Mutating a nanobody against an ABM domain-containing protein

The starting design is a nanobody that sets its three binding loops, CDR1, CDR2 and CDR3, against an ABM domain-containing protein. All structures and binding effects described here are computed, and none has been measured.

Target sequence: MITEIAQIEVKPGSEKDFEAAVAKAESIFKRCKGWKSFELHRSIEKPSRYRLHIKWETLENHTVDFRESSNFQEWRALVGPHFASPPEVEHTNTVASF

Starting nanobody: QLQLQESGPGLVKPSETLSLTCTVSGGSISSYNIYWGWIRQPPGKGLEWIGHINDYLITSYNPSLENRVTISVDTSKNQFSLKLSSVTAADTAVYYCARSERYFGSSEKLLFDYRGQGTLVTVSS

Predicted starting complex, target first:
Amino acid sequence: MITEIAQIEVKPGSEKDFEAAVAKAESIFKRCKGWKSFELHRSIEKPSRYRLHIKWETLENHTVDFRESSNFQEWRALVGPHFASPPEVEHTNTVASF
Amino acid sequence: QLQLQESGPGLVKPSETLSLTCTVSGGSISSYNIYWGWIRQPPGKGLEWIGHINDYLITSYNPSLENRVTISVDTSKNQFSLKLSSVTAADTAVYYCARSERYFGSSEKLLFDYRGQGTLVTVSS
Repeated sequence: MITEIAQIEVKPGSEKDFEAAVAKAESIFKRCKGWKSFELHRSIEKPSRYRLHIKWETLENHTVDFRESSNFQEWRALVGPHFASPPEVEHTNTVASF
Repeated sequence: QLQLQESGPGLVKPSETLSLTCTVSGGSISSYNIYWGWIRQPPGKGLEWIGHINDYLITSYNPSLENRVTISVDTSKNQFSLKLSSVTAADTAVYYCARSERYFGSSEKLLFDYRGQGTLVTVSS
């Protein structure tokens, strides 16, 4: 299991609409192979900045299975209009937990 | 191995639309952190950035061309395309499709890490 971390800059003024669009995405991710959990975090210091924390069973579940699917196209259509700039993505392993 | 291949007509009449397609193989057009771009080289001149598009379909265009340029993606064919409208003889160039990784602090995307072989497009009556 890995965590996808995506940093998103939302167009100023589009924050409420972006959050509403993300709320509609549950059914998309429930169809995704290897999807485990989804959290959207909003920056306290920079209110137009968000981070996605998505847990996938494998890296390829995100980078191949999701990215090459119609599910990605649906997700993109929902949220893409709200982005000020392209998201920046990395993937992490959990190496400590308390 | 990632490969980019340009295709499209080599001859376009003045005032018409130049249309090119780039086929991506050995990688996905939907890859994260990637820009897909078009650059060109007019005869006897340096490279000129035309524009790029990312995985979320956000476009950025050279301000000198932005009125005439459209870049789009066809995910099902793993392709992206260029349309340049109202062409003149000044648009005669070798056109390249290209890929760049995203990086912070720059709007300039001329630092492409992969590039096609290029295709000559001539604008002539």

Numbering is sequential along each chain and follows no antibody scheme. In CDR1, S28 and S30 meet the target's helical residues R67, E68 and F72, while Y32 and N33 reach the target strand carrying V89. In CDR2, D55 forms a salt bridge with target R67, Y56 lies between a target helix and the loop from F83 to P87, and N54 and I58 rest on that loop. CDR3 meets target E88 through F104.

Round 1. The CDR1 mutation S30N gives a better predicted binder. Serine hydrogen-bonds to the backbone of target R67. Asparagine gives up that bond and makes one to target R76, while keeping its own backbone bond to R67 and its contact with F72. The longer amide's reach to R76 probably outweighs the losses, which include binder S28's contact with target E68. This variant becomes the working design.

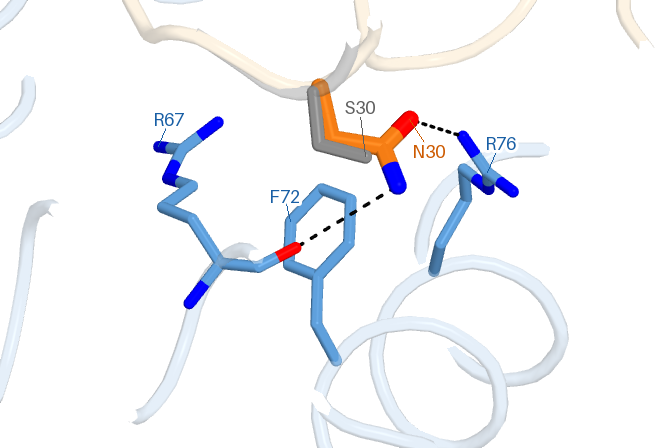
S30N with target R67, F72 and R76, showing the old side chain in gray, the new in orange and the target residues in blue. Here and below, any dashes link polar atoms that lie close in one sampled model; the description keeps to bonds found in a majority of the models.

Round 2. With Y56I in CDR2, predicted affinity falls sharply. Tyrosine nestles among target F72, W75, R76, F83 and P87 and hydrogen-bonds to W75. The variant cannot be placed reliably on the target, so its contacts are unknown. Isoleucine is hydrophobic but has neither the ring nor the hydroxyl, and probably cannot fill this largely aromatic pocket. Y56 stays.

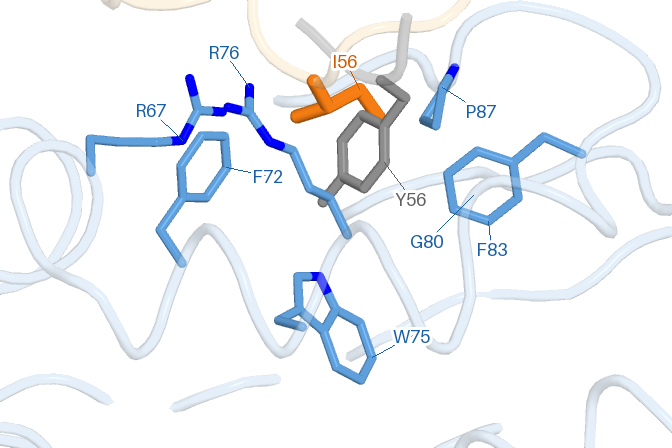
Y56I among target residues including F72, W75, R76, F83 and P87.

Round 3. I58L, also in CDR2, is predicted to be neutral. Both side chains lie against S85 and P86 in the target loop. They have the same size and differ in branching, a distinction this surface appears to tolerate. The working design keeps I58.

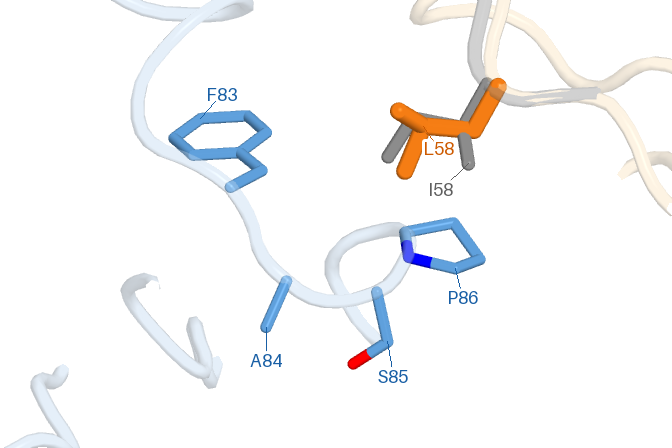
I58L beside target F83, A84, S85 and P86.

Round 4. Y103L in CDR3 leaves the modelled interaction about as strong as before. Tyrosine only grazes target E88, and leucine makes no lasting target contact, so the ring seems to contribute little to the interface. The mutation is not carried forward.

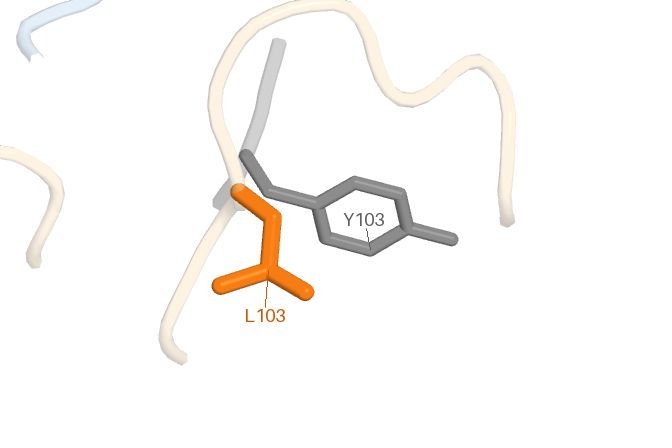
Y103L, with no target residue near enough to be drawn.

Round 5. Combining Y56H in CDR2 with R102Q in CDR3 gives a far poorer predicted binder. No dependable binding pose emerges. Binder R102 only brushes target P86 in the working design, whereas Y56 fills the aromatic pocket, so the smaller, more polar histidine is the likelier cause, although the pair does not separate the effects. Both mutations are dropped.

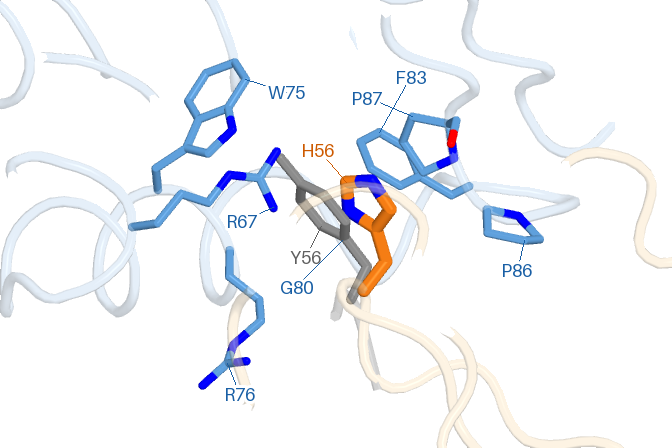
Y56H, with the variant laid onto the earlier design's pose, near target W75, R76, F83 and P87.

Round 6. Predicted affinity is essentially unchanged by G105N in CDR3. The glycine backbone hydrogen-bonds to target E88, while asparagine holds no stable contact with the target. That bond therefore seems dispensable, or its loss is offset in a way the contacts do not show. G105 remains.

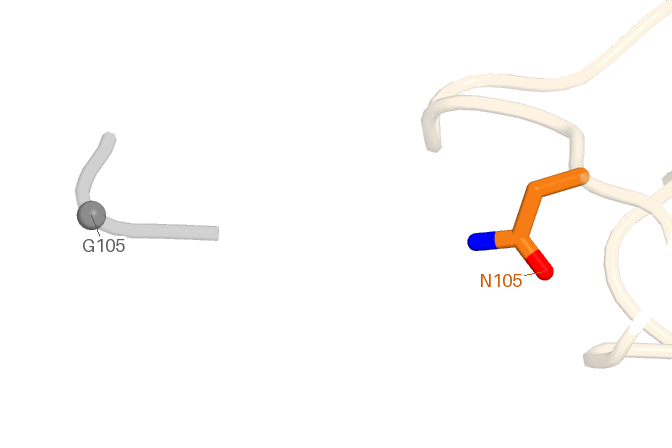
G105N, with the old binder laid onto the new pose and no target residue close enough to draw.

Round 7. Y32W in CDR1 and F104R in CDR3 are together predicted to be deleterious. Tryptophan keeps tyrosine's contacts with target T63, V89 and H91 and adds R67, but arginine abandons phenylalanine's seat on target Q7, E88, V89 and E90. Binder N30 also loses its backbone bond to target R67 and binder N33 its hold on V89, though binder I58 gains target F83. A flat ring may suit the strand surface better than a flexible cation, despite the nearby glutamates, or the bulkier tryptophan may disturb CDR1. Neither mutation is kept.

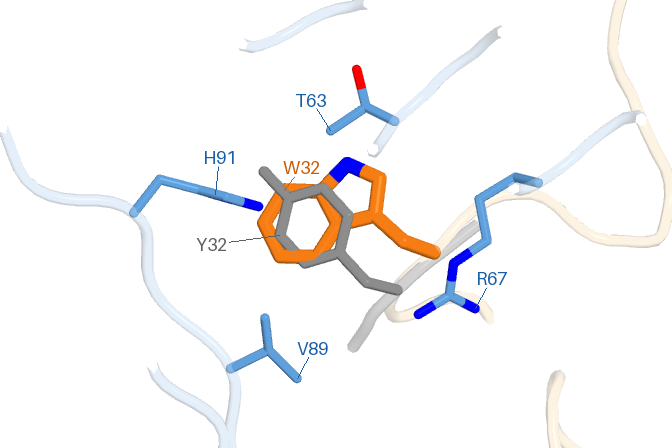
Y32W with target T63, R67, V89 and H91.

Round 8. The modelled interaction gets much weaker with D55F in CDR2. Aspartate pairs with target R67 and bonds through its backbone to target R76, whereas the variant has no trustworthy placement. Phenylalanine removes the negative charge and adds bulk beside these arginines, and either change could be responsible. D55 is retained.

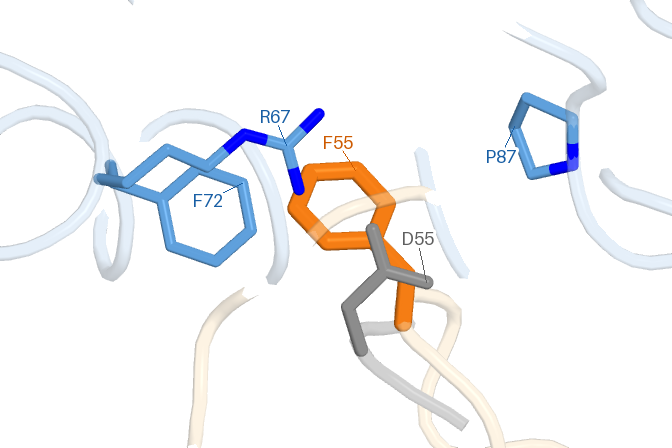
D55F, with the variant laid onto the earlier design's pose, beside target R67, F72 and P87.

Round 9. N33R in CDR1 makes a poorer predicted binder. Asparagine sits against target V89 and hydrogen-bonds to its backbone, while arginine makes only glancing contact there. A short amide appears to match the distance to this strand better than a long, charged side chain. The working design keeps N33.

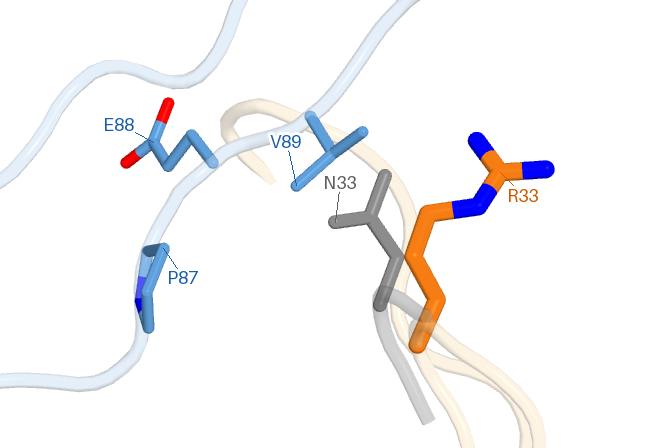
N33R beside target P87, E88 and V89.

Round 10. With S28H in CDR1, predicted affinity rises. Serine scarcely reaches target R67 and E68, but histidine rests against E68. The larger polar ring probably spans a gap at the edge of the interface, restoring a contact lost in round 1. S28H joins S30N in the working design.

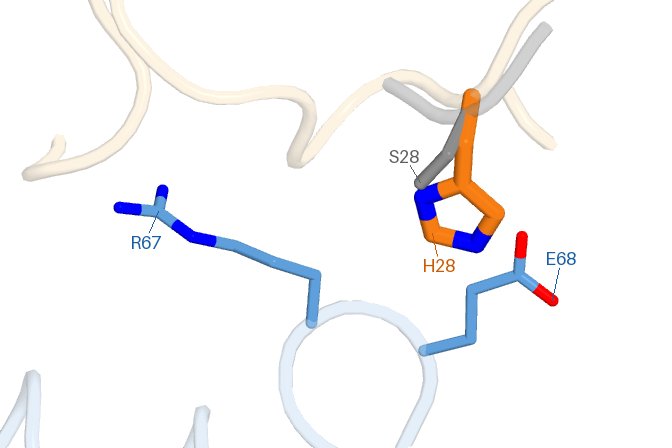
S28H next to target R67 and E68.

Round 11. N54Y in CDR2 is predicted to be strongly deleterious. Asparagine lies against target P86, and with tyrosine the complex has no convincing arrangement. The simplest inference is that the space beside this rigid proline cannot take a large ring. The mutation is discarded.

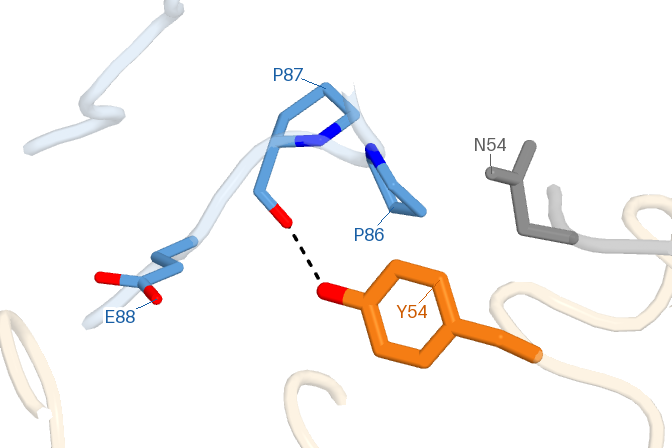
N54Y with target P86, P87 and E88.

Round 12. When N30S and N33E are made together in CDR1, predicted affinity falls steeply. The restored serine still touches target F72 but bonds to Q73 instead of R67 and R76. Glutamate loses the backbone bond to target V89 and only skims the surface. Binder Y32 gains target H62 and R67, yet binder Y35 and N54 leave target P86, and binder F104 leaves E88. Repulsion between the new glutamate and target E88 may compound the cost of undoing round 1. The working design is unchanged.

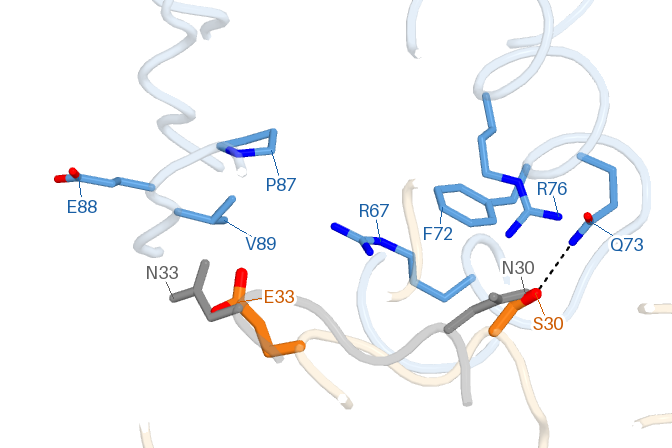
N30S and N33E with target residues including R67, Q73, R76, E88 and V89.

Round 13. Y32L in CDR1 gives a comparable predicted binder. Tyrosine contacts target T63, V89 and H91, while leucine contacts R67 and V89, suggesting that a nonaromatic hydrophobe can serve here. Binder N33 also loses its contact and hydrogen bond with target V89, so loss of that bond alone may not explain rounds 9 and 12. Y32 stays.

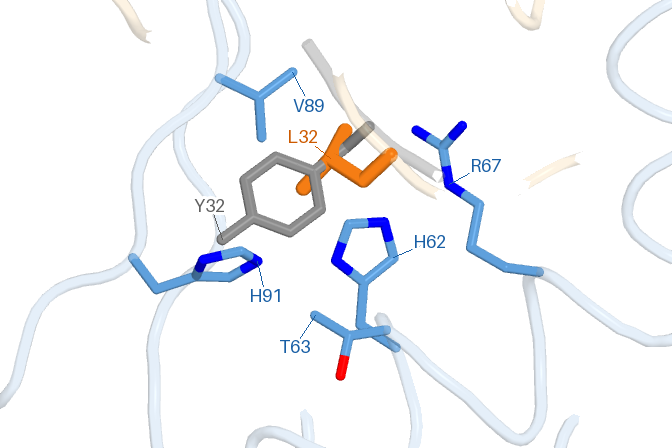
Y32L among target H62, T63, R67, V89 and H91.

Round 14. The modelled interaction gets weaker with N33M in CDR1 plus I58H in CDR2. Methionine lacks asparagine's hydrogen bond and hardly meets target V89. Isoleucine covers target F83, S85 and P86, whereas histidine merely brushes G80 and F83. Binder Y35 and N54 also lose target P86, and binder N30 its backbone bond to R67. Either mutation could be loosening the fit, and neither is adopted.

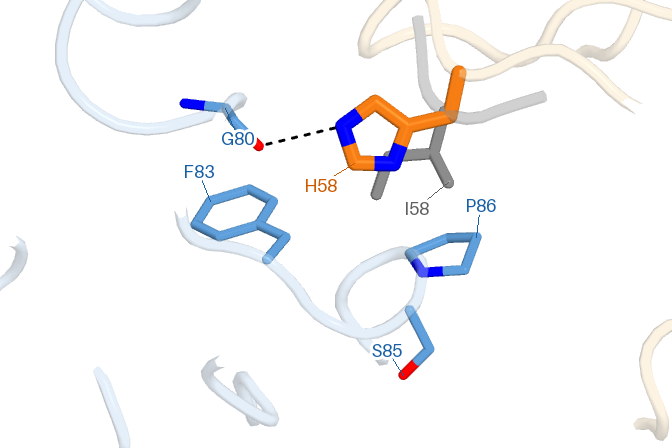
I58H beside target G80, F83, S85 and P86.

Round 15. Y56N in CDR2 with R102S in CDR3 is predicted to be highly deleterious. In the working design, Y56 occupies the aromatic pocket and R102 lies against target E88; the variant cannot be positioned with any certainty. The effects are not separated, but the result fits rounds 2 and 5, in which smaller side chains also replace the tyrosine. Both mutations are set aside.

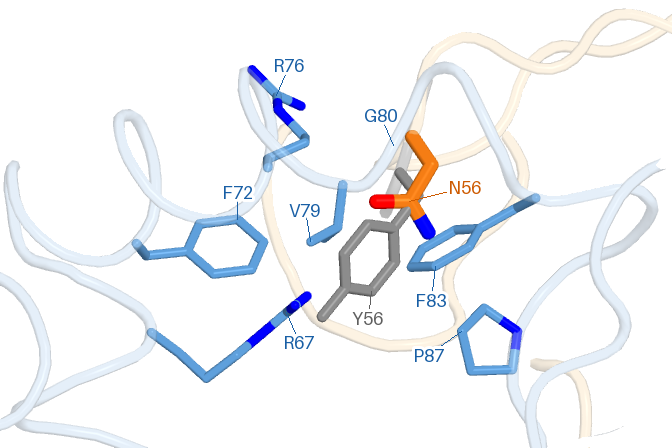
Y56N among target residues including F72, R76, F83 and P87.

Round 16. R102I in CDR3 leaves predicted affinity about level. Arginine's contact with target E88 gives way to faint contacts with P87 and E88. The positive charge thus appears unnecessary, which supports blaming the loss of binder Y56 in rounds 5 and 15. The working design retains R102.

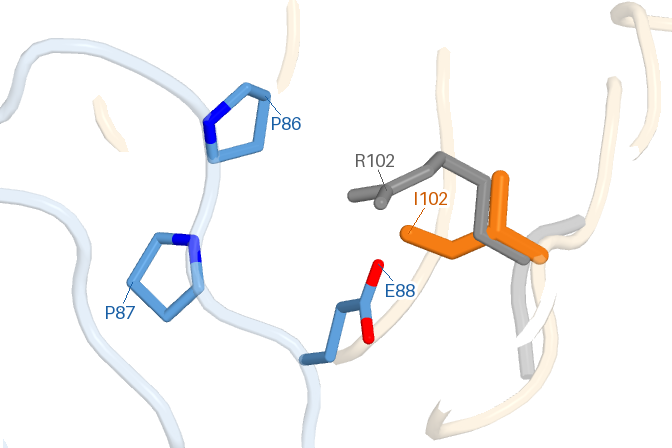
R102I near target P86, P87 and E88.

Round 17. The CDR2 pair N54S and I58L yields a better predicted binder. Serine keeps asparagine's contact with target P86, leucine keeps target S85 and P86 but loses F83, and binder F104 gains target I5. I58L alone is neutral on the earlier design in round 3, which points to N54S or to the combination. A smaller residue at binder position 54 may let the nanobody settle closer, consistent with the large predicted loss for tyrosine there. Both mutations enter the working design.

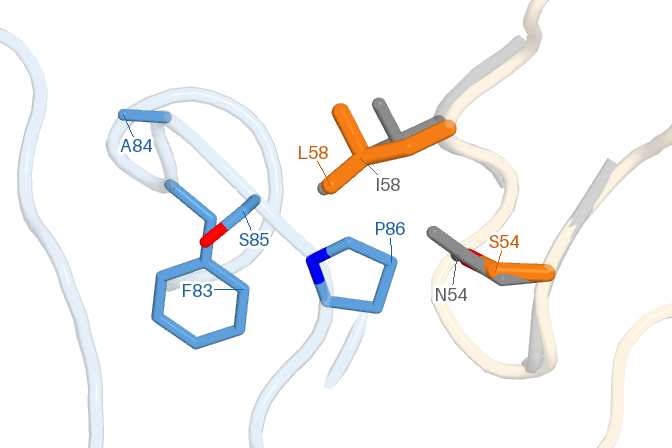
I58L and N54S with target F83, A84, S85 and P86.

The best design overall carries S28H, S30N, N54S and I58L. It is a far better predicted binder than the start, and its interface is modelled with confidence.

Final nanobody: QLQLQESGPGLVKPSETLSLTCTVSGGHINSYNIYWGWIRQPPGKGLEWIGHISDYLLTSYNPSLENRVTISVDTSKNQFSLKLSSVTAADTAVYYCARSERYFGSSEKLLFDYRGQGTLVTVSS

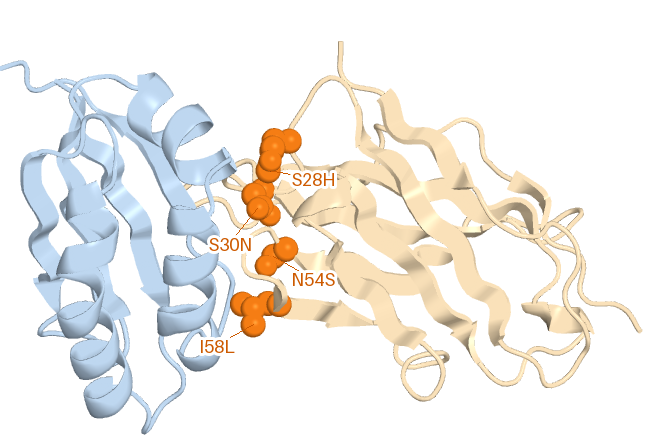
The whole final complex, with the target in pale blue, the binder in pale orange and the side chains that differ from the start as orange spheres.

Against this target, the predictions favor a binder anchored through CDR2, with a tyrosine at position 56 in the pocket formed by target F72, W75, R76, F83 and P87, and an aspartate at 55 facing target R67. Along the target loop at S85 and P86, they favor a small side chain at binder position 54 and an aliphatic one, leucine or isoleucine, at 58.

In CDR1, the favored side chains are polar and of suitable reach: histidine at 28 for target E68, asparagine at 30 for target R76, and asparagine at 33 for the backbone of target V89. Binder F104 covers the target's strands and seems worth keeping, although it is never mutated alone. Binder positions 32, 102, 103 and 105 each tolerate a substitution without predicted gain.

The changes to avoid, on these predictions, are a smaller side chain at binder position 56, a bulky ring at 54 or 55, and a longer or charged side chain at 33.